Biochemist: The target is the PvuRts1 I-like SET and RING associated domain-containing protein from Clostridium perfringens: MGNSVKYGIKRNCGDIDSNIRFKYIYEVCNSFGKNYKGFQRGYCNLPFEEEYALWFPKFYENSIWKNELRDNKKFIFEKFIGDLSKSLEMLEDNIAKHRAKRVVFTKKNGMYEFIGIYEIQPEMSRKEGCSVYKRINETIEKIND

The starting antibody Fv, numbered sequentially along each chain, with H: and L: distinguishing its heavy and light residues from the target's, is: VH: QVQLQESGPGLVKPSETLSLTCTVSGFSLSGYFWHWVRQAPGKGLEWLGVISYEGKTLYNTPFTSRLTISVDTSKNQFSLKLSSVTAADTAVYYCAREIGKYIDHWGQGTLVTVSS VL: EIVLTQSPDFQSVTPKEKVTITCRASQSVLVRLHWYQQKPDQSPKLLIKHATLLESGIPSRFSGSGSGTDFTLTINSLEAEDAATYYCQQSSSEEFTFGQGTKLEIK

Structural biologist: Every complex here is a computed model, and every outcome is predicted rather than measured.

Biochemist: How does binding shift, if at all, with L:S92D?

Structural biologist: Predicted binding shifts upward, making this the current lead. This CDR-L3 position keeps its backbone hydrogen bond to Y36, while aspartate adds a salt bridge with K34. That charge pairing probably explains the gain.

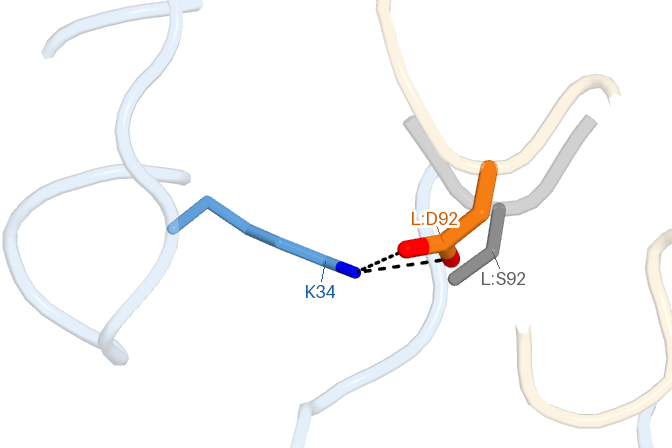
L:S92D is shown near K34, with the old side chain gray, the new one orange and target residues blue. These views use one predicted model apiece and draw its polar contacts as dashes; only those that persist from model to model count as bonds in the text.

Biochemist: Does H:G31M undermine what the current lead does well?

Structural biologist: Yes, it weakens predicted binding, so glycine stays. Glycine in CDR-H1 only grazes S63 and I64, whereas methionine rests against both and N62. Extra contact doesn't explain a loss, though the loop may need glycine's flexibility.

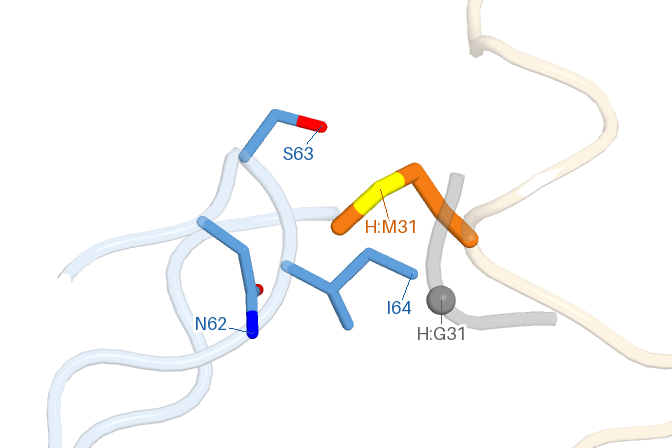
H:G31M is shown with target residues N62, S63 and I64.

Biochemist: I need a binder at least as good as the current lead. Does L:L30T clear that bar?

Structural biologist: Yes, it is predicted to surpass it and is carried forward. Leucine in CDR-L1 simply lies against N45; threonine also hydrogen-bonds to it and touches R99. A small hydroxyl-bearing side chain seems to suit this polar patch, even though other contacts with H98 disappear.

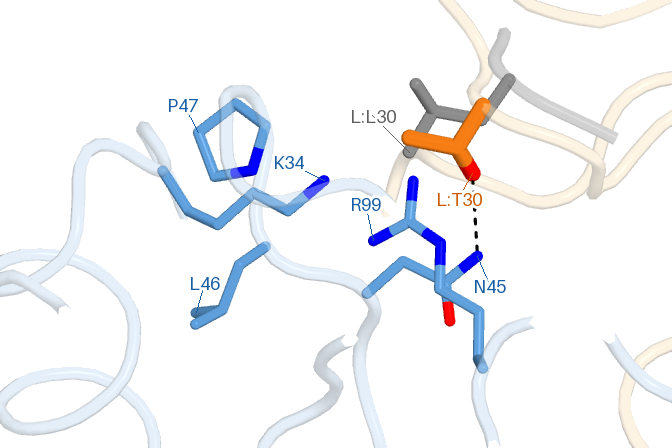
L:L30T is shown with target residues including N45 and R99.

Biochemist: Which way does binding move with L:V31D + L:R32K?

Structural biologist: Upward in the models, and both replacements join the current lead. Valine hardly reaches N45, while aspartate hydrogen-bonds to it. Lysine stays against Y43, giving up arginine's hydrogen bonds to Y43 and N45 but also its closeness to positively charged K97. The new bond or reduced repulsion could help; this trial cannot separate them.

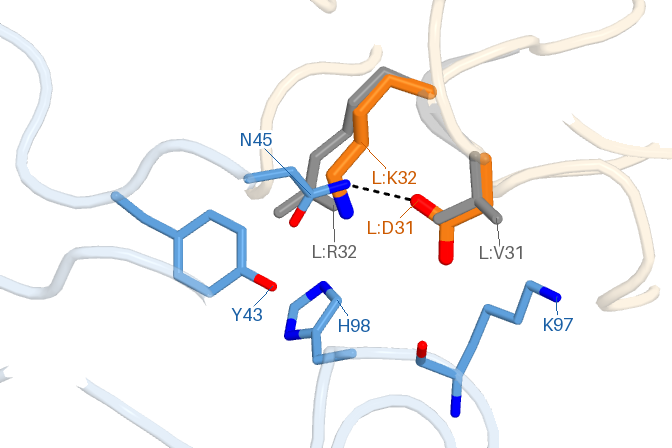
L:V31D + L:R32K is shown with target residues Y43, N45, K97 and H98.

Biochemist: Does H:H35Y undercut the current lead?

Structural biologist: Yes, modelled binding drops, so histidine stays. Tyrosine turns a marginal CDR-H1 contact with R41 into a hydrogen bond, and the light chain gains contacts with K97. However, H:K101 loses R41, L:K32 loses Y43 and L:S56 loses E89. The larger ring may unsettle the surrounding interface.

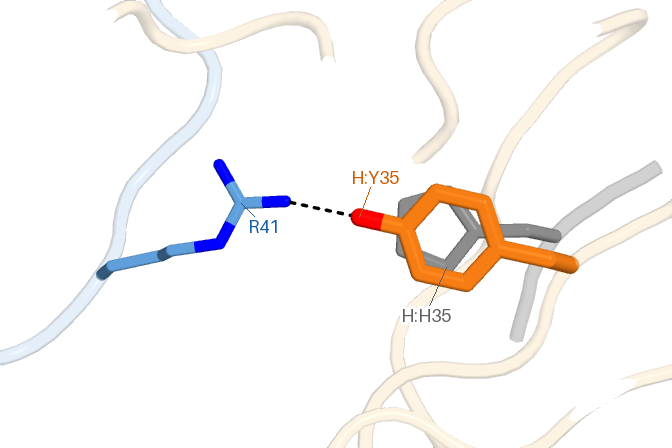
H:H35Y is shown beside target residue R41.

Biochemist: Is H:E54D at least as good as the current lead?

Structural biologist: Yes, it is a predicted match, though not adopted. Glutamate in CDR-H2 only brushes K58, and the shorter aspartate has no consistent partner, so there seems little to lose.

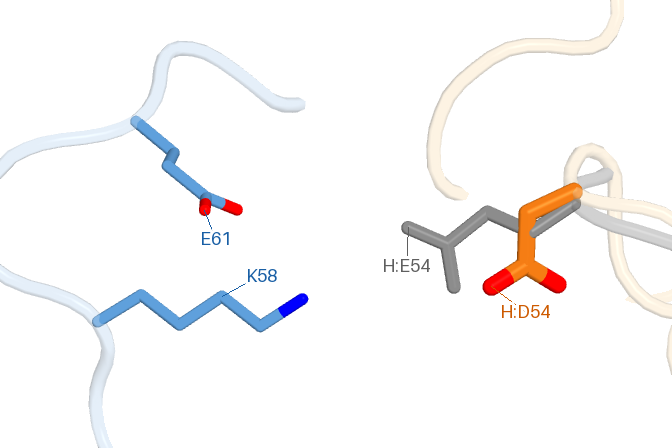
H:E54D is shown with target residues K58 and E61.

Biochemist: What happens to binding with L:E94V?

Structural biologist: It is predicted to fall, so glutamate stays. In CDR-L3, glutamate nestles against Y36, K37 and F39 and hydrogen-bonds to the backbone of K37, G38 and F39, while its own backbone bonds to R41. Valine merely touches Q40. This target loop probably offers backbone NH groups that a carboxylate can engage and a hydrocarbon cannot.

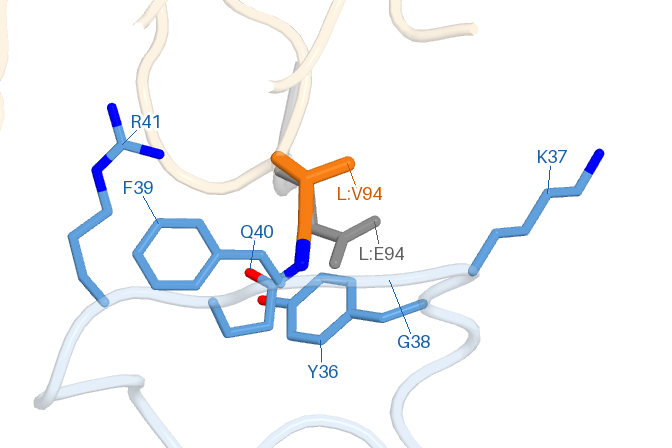
L:E94V is shown with the target stretch from Y36 to R41.

Biochemist: Does L:F96Y compromise the current lead?

Structural biologist: No, it keeps pace in the predictions, and phenylalanine remains. Either CDR-L3 ring lies against R41. Tyrosine adds a hydrogen bond to it, but the L:E94 backbone loses its own, which may cancel the benefit.

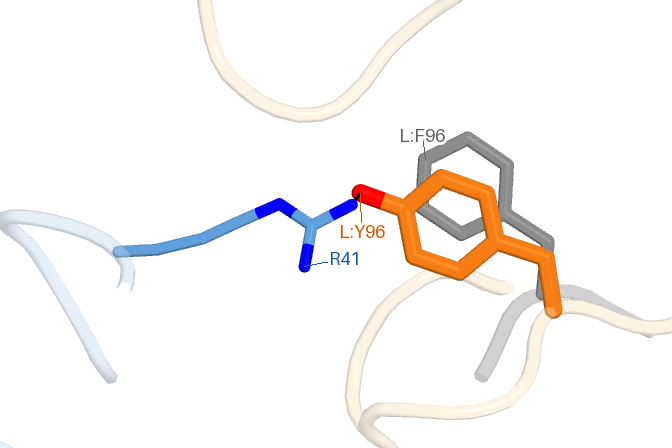
L:F96Y is shown beside target residue R41.

Biochemist: Does H:E98Q + L:K32R meet the current lead's standard?

Structural biologist: No, its predicted binding falls short, and neither is kept. Glutamine in CDR-H3 loses glutamate's salt bridge with R41 and most of the contact. The restored arginine regains its hydrogen bond to N45 but again approaches K97. Lost attraction and renewed repulsion are both plausible causes, and neither is isolated.

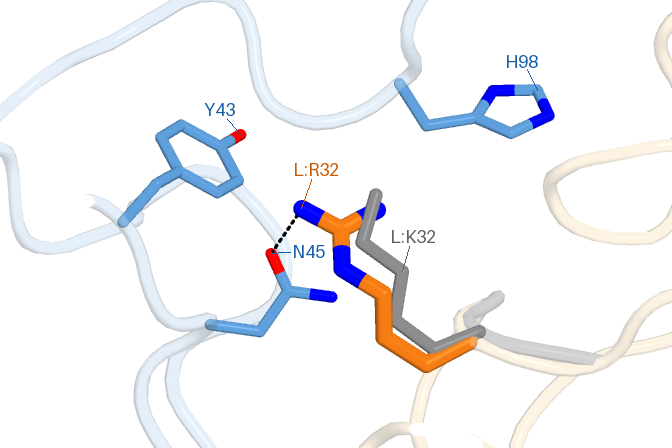
L:K32R is shown with target residues Y43, N45 and H98.

Biochemist: Does binding shift with H:D104E + L:T52H?

Structural biologist: Not appreciably in the models, so the current lead stands. Either acid in CDR-H3 forms a salt bridge with K86. In CDR-L2, where threonine has no stable partner, histidine touches H98 and hydrogen-bonds to the A96 backbone. These added contacts bring no evident net benefit.

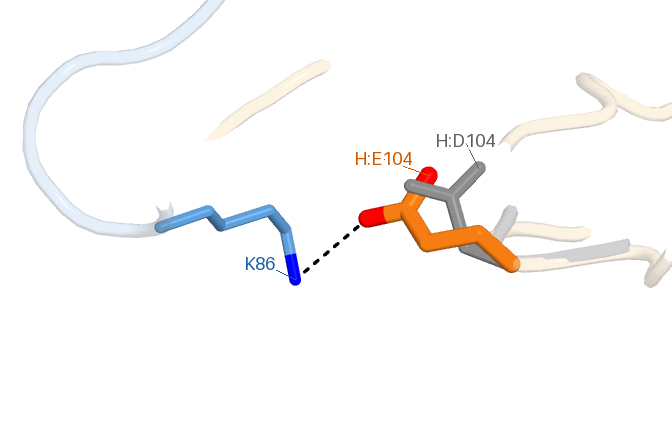
H:D104E is shown beside target residue K86.

Biochemist: Does L:E94D undermine the current lead?

Structural biologist: No, it is predicted to hold level, without displacing it. Aspartate preserves the hydrogen bonds to the backbone of K37, G38 and F39, and the bond to R41. The carboxylate apparently matters more than side-chain length.

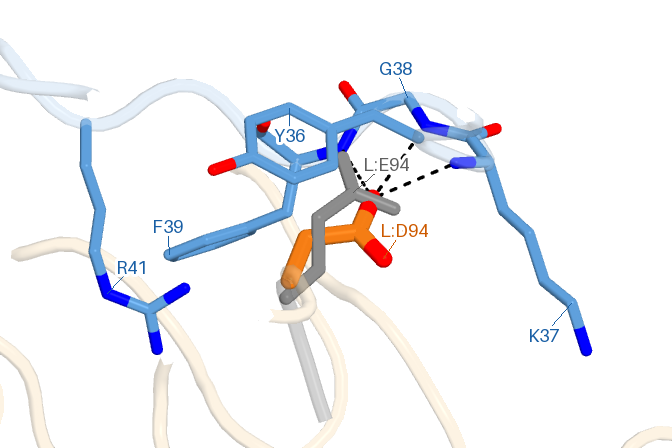
L:E94D is shown with target residues Y36, K37, G38, F39 and R41.

Biochemist: Does L:E55R measure up to the current lead?

Structural biologist: Yes, computed binding is about equal, and glutamate stays. This CDR-L2 position lies near both charges: glutamate sits close to acidic E89, arginine close to basic K86. The reversal may just trade one repulsion for another.

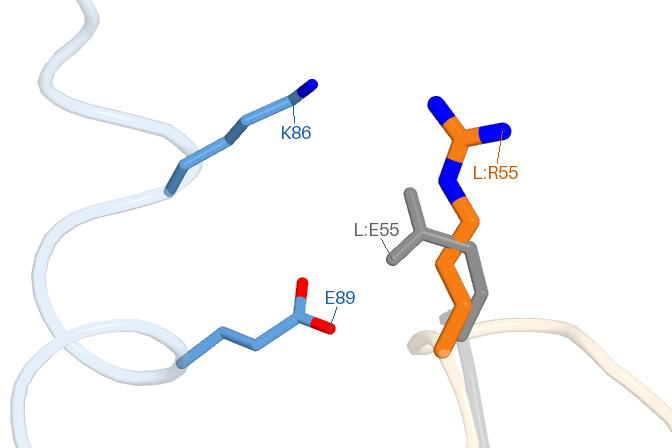
L:E55R is shown with target residues K86 and E89.

Biochemist: How does binding respond to L:E95D?

Structural biologist: It is essentially unchanged in the prediction, so the replacement is left out. This CDR-L3 glutamate only skims K37 in the current lead, and aspartate makes no lasting contact, suggesting a peripheral position.

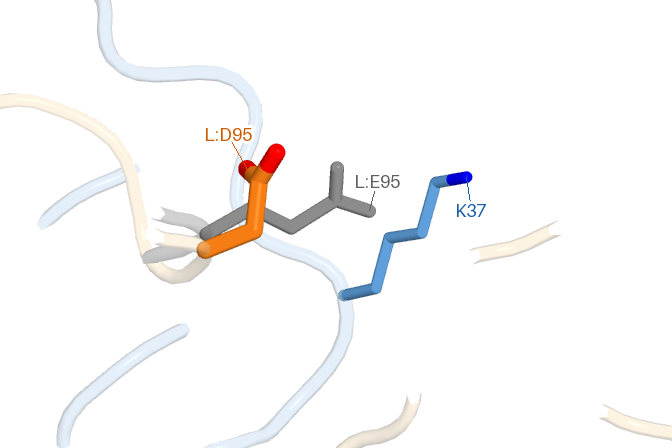
L:E95D is shown near target residue K37.

Biochemist: Does L:E94M erode what the current lead does well?

Structural biologist: Yes, predicted binding is far worse, and glutamate stays. Methionine settles against F39, Q40 and R41, with a backbone hydrogen bond to Q40, but forfeits the carboxylate's bonds to the loop, as valine does. L:D31 also loses its bond to N45, which may contribute to the larger drop.

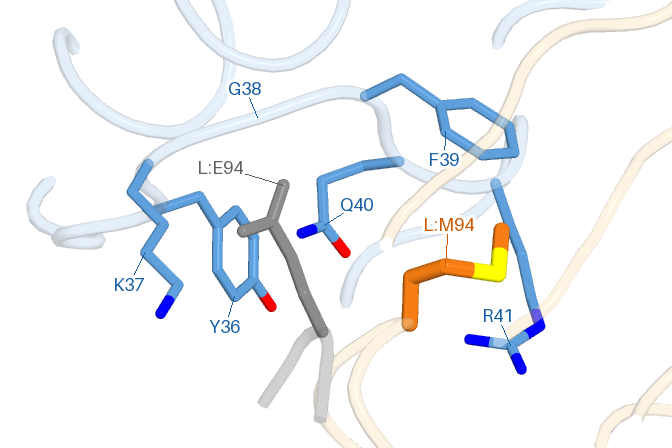
L:E94M is shown with the target stretch from Y36 to R41.

Biochemist: Which design is best overall?

Structural biologist: The one carrying L:L30T + L:V31D + L:R32K + L:S92D, which has a confidently modelled interface and is predicted to bind far better than the start: VH: QVQLQESGPGLVKPSETLSLTCTVSGFSLSGYFWHWVRQAPGKGLEWLGVISYEGKTLYNTPFTSRLTISVDTSKNQFSLKLSSVTAADTAVYYCAREIGKYIDHWGQGTLVTVSS VL: EIVLTQSPDFQSVTPKEKVTITCRASQSVTDKLHWYQQKPDQSPKLLIKHATLLESGIPSRFSGSGSGTDFTLTINSLEAEDAATYYCQQSDSEEFTFGQGTKLEIK

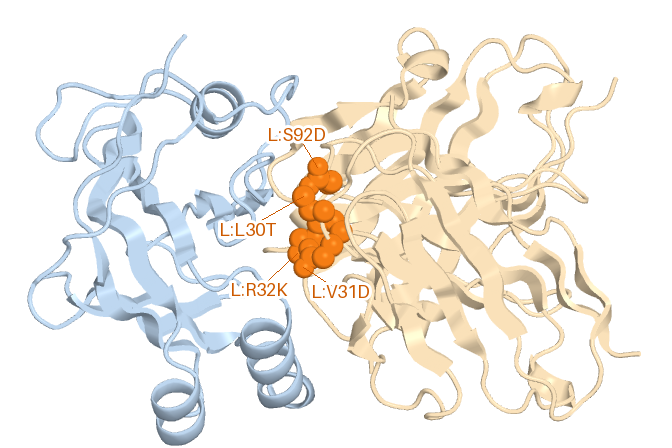
The final complex shows the target in pale blue, the binder in pale orange and side chains differing from the start as orange spheres.

Biochemist: What does this target want from a binder?

Structural biologist: The predictions favor acids in CDR-L3: glutamate or aspartate at L:94 for the backbone from K37 to F39, and aspartate at L:92 for K34. In CDR-L1 they favor small polar partners for N45, namely L:T30 and L:D31, the latter together with L:K32 against Y43.

The modelled interface also rests on salt bridges from H:E98 to R41, H:D104 to K86, and L:K49 to E89 and D93, plus an aromatic ring at L:96 against R41. Hydrophobic H:F33, H:V50 and H:L58 cover F39, and H:I99 meets F80 and M90, though no trial varies those positions.

The predictions argue against hydrophobic side chains at L:94, extra bulk at H:31 or H:35, and neutralizing H:E98 while restoring arginine at L:32. They favor matching the target's charges and hydrogen-bonding groups over simply adding contact.